# Reshaping a nanobody against the pyruvate dehydrogenase complex repressor

The target is the pyruvate dehydrogenase complex repressor of Pseudomonadota, a bacterial transcription factor that responds to pyruvate.

Target sequence: MQFETINPPKVSDVIVSQIEQLILDGVLKPGERLLPERELAQELNVSRPSLREAITTLKSRGLLRSSRGGRHYVVDIIAPALTDPLVELLKNHPKTMFDVLELRHALEEVAAYFAALRATEADREILRCRFAELEEIQHGGRDPQHDAMVDANFHLAIADASHNVALIHVMRSLFSLLLGNICRSLERLYTRESSYVIVHSQHEAILQAVLERNPETARQAAHVHLAFVETTLRELDEETSRQERSQSRLRNLPDLEASPSP

The binder is a 119-residue nanobody, with three binding loops (CDR1, CDR2 and CDR3) on a framework.

Starting nanobody: QVQLVESGGGLVQAGGTLKLSCAASGSLAGFKLLAWYRQAPGKQRELVASIFRSGFAKYADSVKGRFTISKDNAENTLYLRMNSLKPEDTAVYYCKAIRVDATDADDYWGQGTQVTVSS

Numbering runs sequentially along each chain and follows no antibody scheme. The site is mostly helical. One stretch of the target, from Glu193 to Glu204, presents Tyr196, Val197, Ile198 and His200 among polar side chains, with Glu135, Glu136 and Phe228 nearby.

All structures and binding effects here come from a model's assessment of the interface, not from experiment. Each mutant is built on and compared with the template, the best design up to that point.

## L33T

What happens when CDR1's Leu33 becomes threonine? L33T is predicted to destabilize the complex severely. The leucine rests against the target's Val197, whereas the mutant cannot be placed with confidence. Threonine is shorter and more polar, so it probably covers this hydrophobic spot poorly.

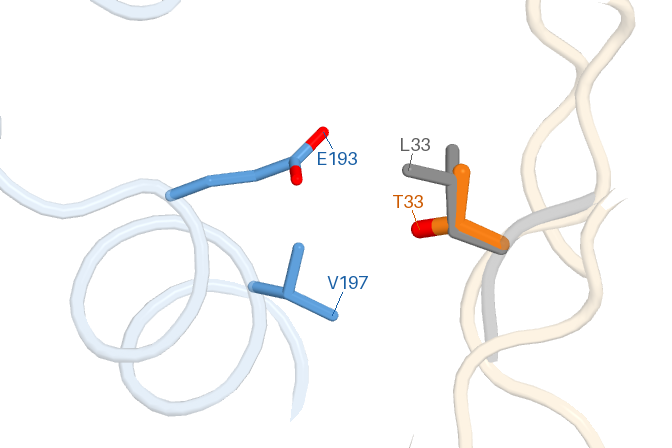
L33T laid onto the template's pose near target Glu193 and Val197, with the old side chain gray, the new one orange and target residues blue. Only one of the repeated predictions is pictured each time, with dashes for its possible hydrogen bonds; some don't hold up in repeat predictions, and the text doesn't count them.

## F52R

Can arginine stand in for Phe52 in CDR2? Predicted affinity is lower with F52R. Phenylalanine lies against the target's Tyr196 and His200, and no reliable binding arrangement emerges without it here. A flexible, charged chain may be a poor partner for those two rings.

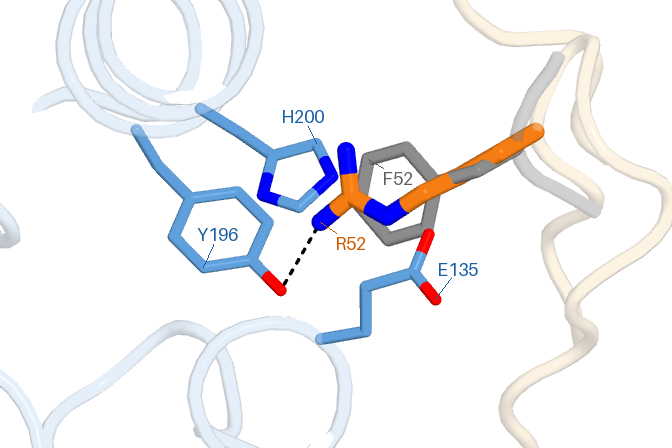
F52R with target Glu135, Tyr196 and His200.

## T103S and A105K

How does CDR3 take T103S and A105K together? The mutant scores far below the template. Binder Thr103 normally touches the target's Phe228, and binder Ala105 touches Ile198, but the mutant's position is uncertain. Serine gives up a methyl group and lysine brings bulk and charge to a hydrophobic contact, so either could be responsible.

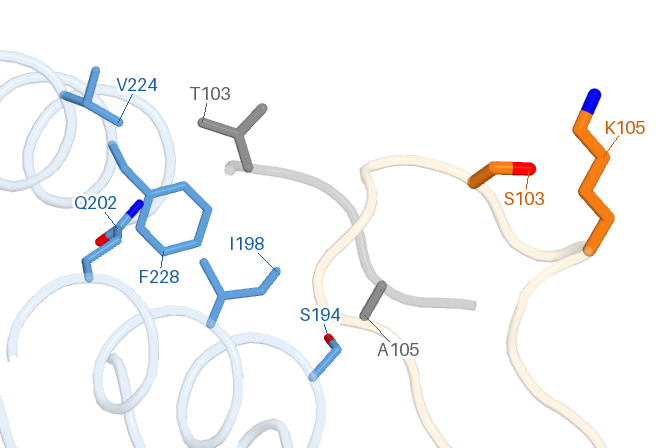
T103S and A105K laid onto the template's pose, near target Ile198 and Phe228.

## F52L and S54R

What about pairing F52L with S54R in CDR2? The pair is expected to reduce affinity. It removes both the ring that meets target Tyr196 and His200 and the serine that hydrogen bonds to target Glu135. Arginine could in principle pair with that glutamate, but the model settles on no dependable arrangement, and the two effects cannot be separated.

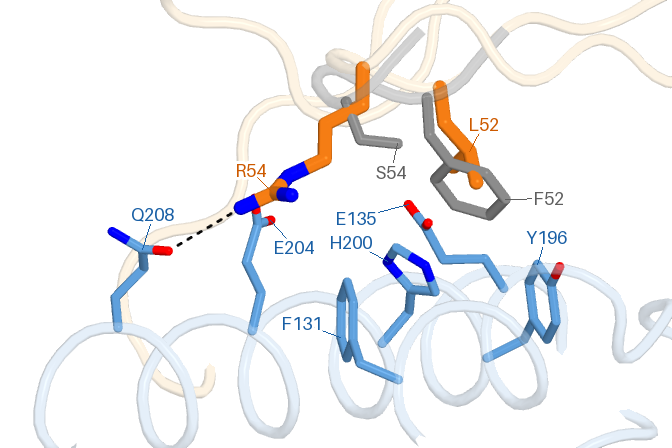
F52L and S54R with target residues including Glu135, Tyr196 and His200.

## T103V

Does it matter if CDR3's Thr103 becomes valine? T103V is predicted to be neutral, and the template keeps threonine. Both side chains contact the target's Phe228. Valine has nearly the same shape with a methyl in place of the hydroxyl, which suggests that the hydroxyl adds little.

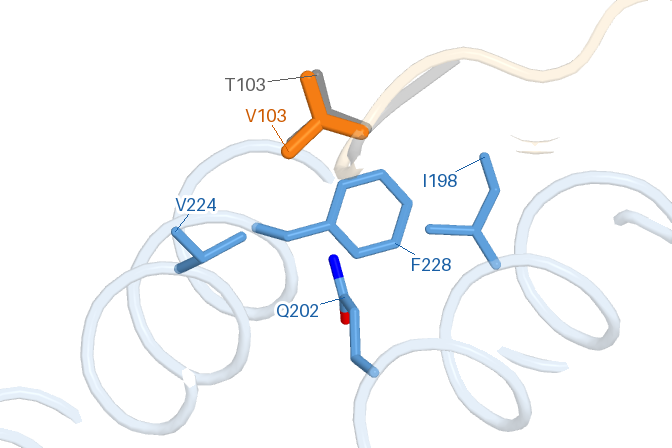
T103V with target Ile198, Gln202, Val224 and Phe228.

## F56W and A102P

How do F56W in CDR2 and A102P in CDR3 fare together? Predicted affinity is much lower. In the template, Phe56 leans on target Glu135 and Glu136, and the backbone of Ala102 hydrogen bonds to target Gln202. The mutant has no trustworthy placement. Tryptophan may be too bulky, or proline, which stiffens the backbone and lacks an amide hydrogen, may disturb that bond.

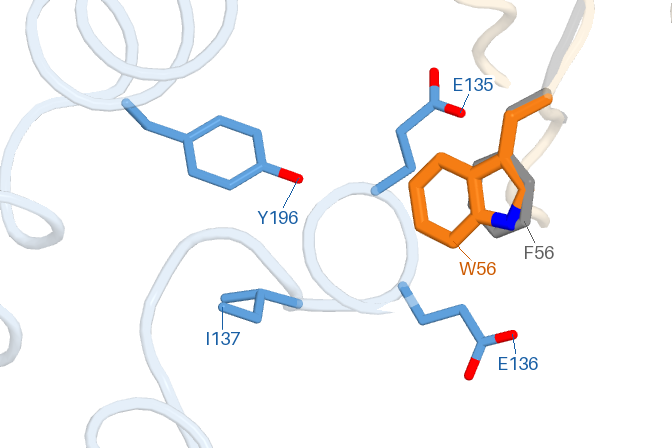
F56W laid onto the template's pose, near target Glu135, Glu136, Ile137 and Tyr196.

## D104T

What does threonine do in place of CDR3's Asp104? D104T is expected to enhance affinity, and it enters the template. Old and new side chains only graze the target's Ile198, so contacts do not explain the gain. Shedding a negative charge beside a hydrophobic residue is one possibility.

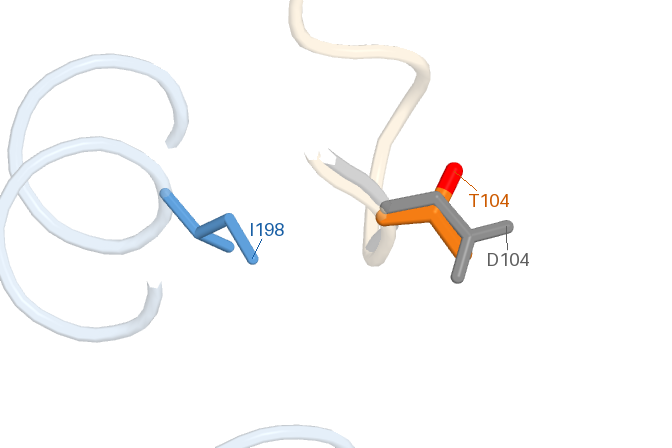
D104T beside target Ile198.

## F52I

Can isoleucine do the job of the binder's Phe52? F52I is predicted to be strongly deleterious. Isoleucine touches the target's Glu135 but loses the contacts with Tyr196 and His200. Hydrophobicity alone seems insufficient, and a broad, flat ring may be needed to reach those two residues.

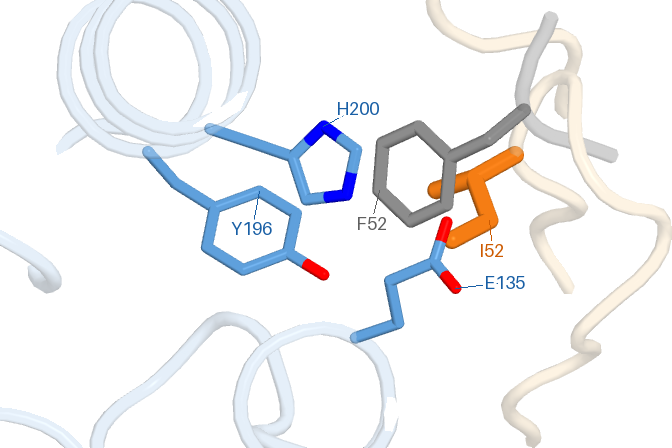
F52I with target Glu135, Tyr196 and His200.

## L33R

How does arginine fare at the binder's position 33? L33R scores far below the template. Leucine's contact with target Val197 gives way to a complex the model cannot confidently assemble. Although the target's Glu193 is nearby, the result fits a preference for nonpolar bulk over charge here.

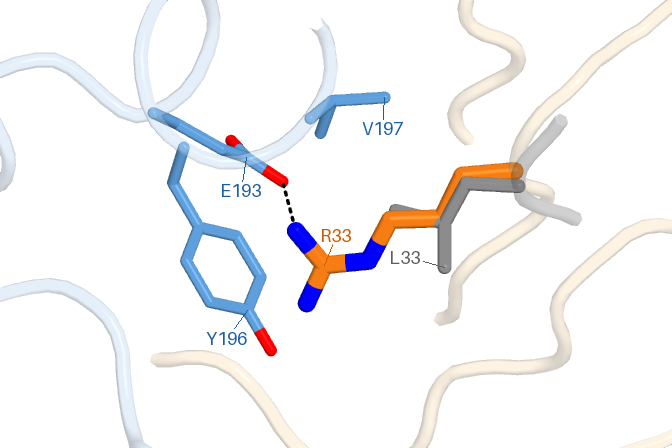
L33R with target Glu193, Tyr196 and Val197.

## F52W

What if the binder's Phe52 becomes tryptophan? F52W is predicted to stabilize the complex and is carried forward. Tryptophan keeps the contacts with target Tyr196 and His200, adds Val197 and Glu135, and hydrogen bonds to the Glu135 backbone. Its larger ring system and NH donor probably help it bridge the two segments of the site.

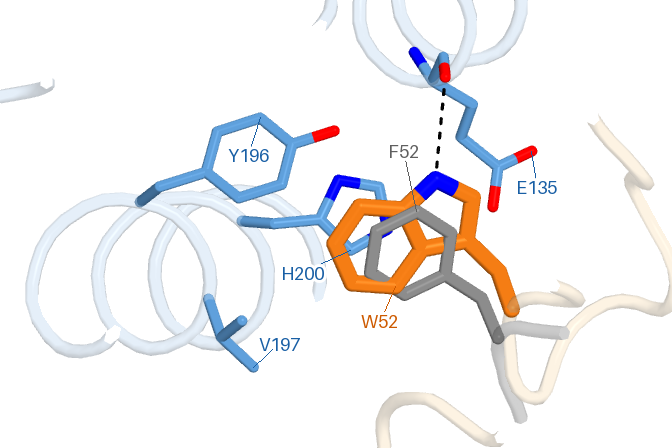
F52W with target Glu135, Tyr196, Val197 and His200.

## G30D

Does anything change when CDR1's Gly30 becomes aspartate? Predicted affinity is higher, so G30D joins the template. Neither residue makes a lasting contact with the target, leaving the gain unexplained. Replacing a flexible glycine might steady the loop.

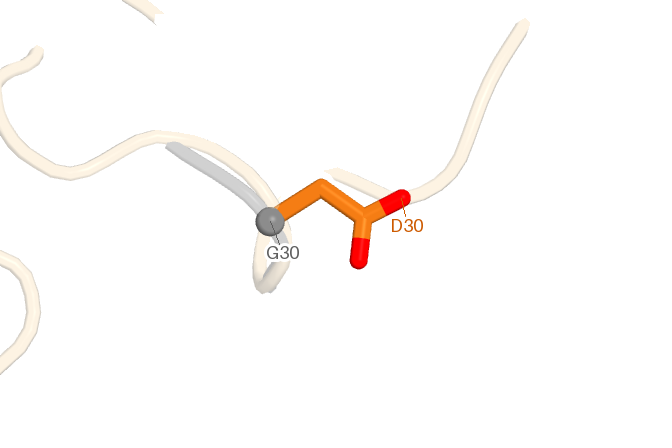
G30D, with no target residue close enough to draw.

## R53Y

Can tyrosine replace Arg53 in CDR2? R53Y is expected to reduce affinity sharply. Arginine forms a salt bridge with the target's Glu204, while tyrosine finds no consistent partner. Binder Lys32 also loses a hydrogen bond to target Ser201. In this template, the cost may come from the lost bridge, the disturbance around it, or both.

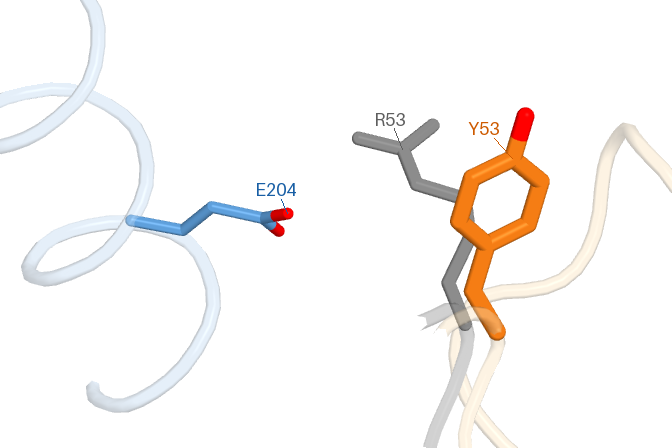
R53Y near target Glu204.

## K32E and L33W

What comes of combining K32E and L33W in CDR1? The pair is predicted to be beneficial, and both replacements enter the template. Trp33 keeps leucine's contact with target Val197 and extends to Glu193.

Position 32 gives up a hydrogen bond to target Ser201 and a salt bridge with Glu204. The new glutamate lies against Val197 and Ser201, close to the like charge of Glu204. Binder Ala105 also loses a contact with target Ser194. Tryptophan's wider surface could outweigh these costs, but neither replacement is tested alone.

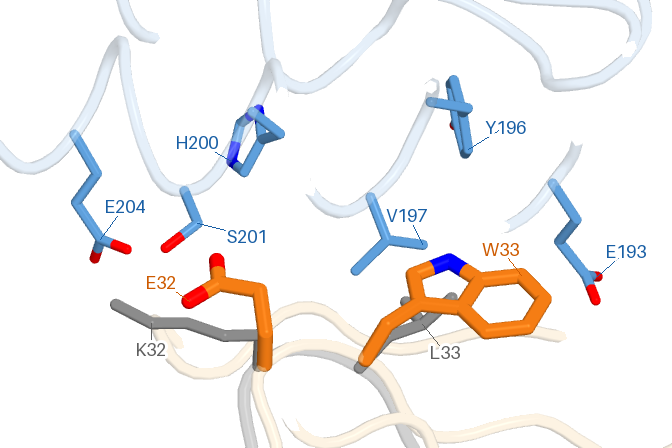
K32E and L33W with target residues including Glu193, Val197, Ser201 and Glu204.

## R53L

How does this template respond to leucine at position 53? R53L is predicted to leave affinity about the same and is not adopted. The binder's Arg53 now only brushes the target's Glu204, as does leucine. With the salt bridge already gone, there seems to be little to lose.

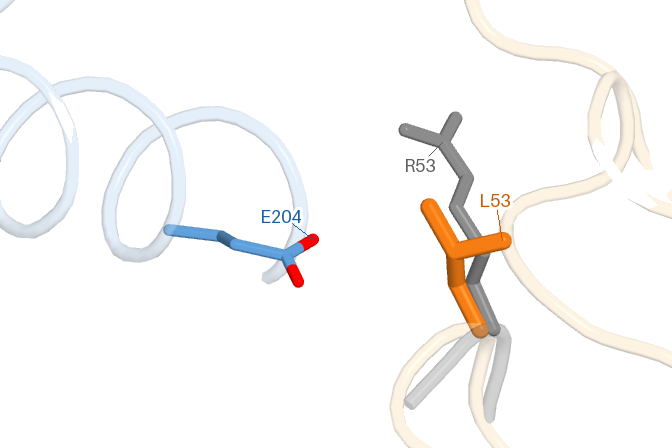
R53L near target Glu204.

## R53V

And what of valine at the same CDR2 position? R53V scores about level with the template, so arginine stays. Valine, like arginine, makes only marginal contact with target Glu204. The importance of position 53 appears to depend on its surroundings, though tyrosine is not retested in this setting.

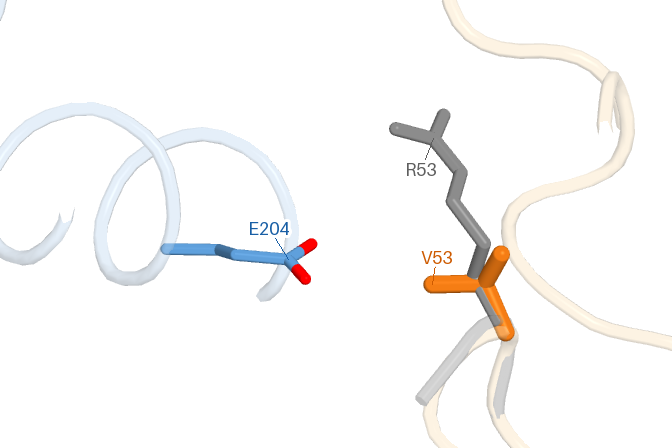
R53V near target Glu204.

## E32Q and W52Y

What follows from E32Q in CDR1 together with W52Y in CDR2? The combination is predicted to destabilize the complex and is set aside. Gln32 removes the like charge beside target Glu204 but sits only loosely against Val197 and Ser201. Tyr52 still meets Glu135 and His200 and gains a hydrogen bond to His139, yet loses Tyr196, Val197 and the bond to the Glu135 backbone.

Binder Lys58 also bonds to His139, giving up its contacts with Glu136 and Tyr196, and binder Asp107 is no longer close to the like charge of target Glu193. The lost packing plausibly outweighs the gains, although neither replacement can be singled out.

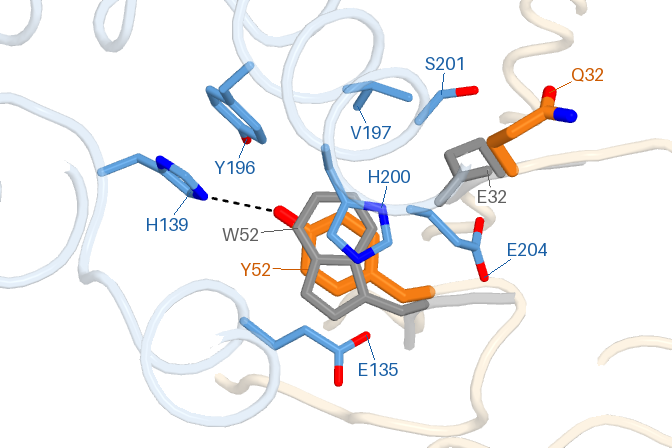
E32Q and W52Y with target residues including Glu135, His139, Tyr196, Val197 and Glu204.

## The resulting nanobody

The best design carries G30D, K32E, L33W, F52W and D104T. It scores far above the starting nanobody, and its interface is modelled with confidence.

Final nanobody: QVQLVESGGGLVQAGGTLKLSCAASGSLADFEWLAWYRQAPGKQRELVASIWRSGFAKYADSVKGRFTISKDNAENTLYLRMNSLKPEDTAVYYCKAIRVDATTADDYWGQGTQVTVSS

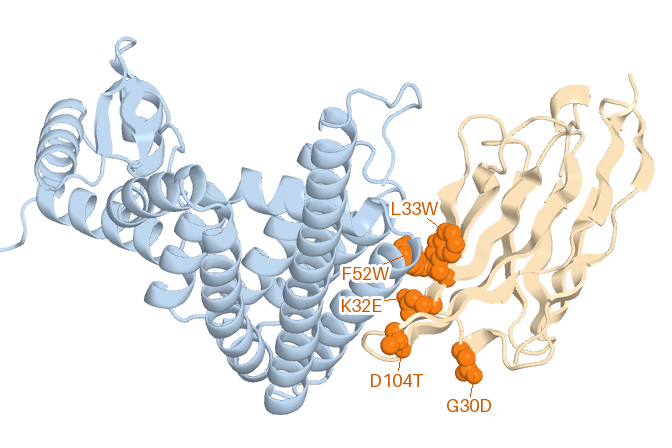
The whole final complex, with the target pale blue, the binder pale orange and side chains that differ from the start as orange spheres.

## What this target wants from a binder

The predictions favor large nonpolar side chains around the target's Tyr196, Val197 and His200. Tryptophan does best at binder position 52, where arginine and isoleucine fall short of phenylalanine. Position 33 suits leucine or, alongside Glu32, tryptophan, while threonine and arginine are best avoided.

CDR3 extends this surface. Binder Ile98, Val100 and Ala105 cover target Val197 and Ile198, and either threonine or valine at 103 serves against Phe228.

Polar contacts surround this core. Binder Tyr37 and Lys96 engage target Glu193, Ser54 and Lys58 hold the segment around Glu135, and the Ala102 backbone bonds to Gln202. None is tested alone, but the paired replacements involving 54, 56, 102 or 105 are all predicted to be deleterious, so caution is sensible there.

At the edges, the predictions favor Asp30 and Thr104 for reasons the contacts do not reveal. Position 53 disfavors tyrosine while arginine bridges to target Glu204, but accepts leucine or valine once that bridge is gone.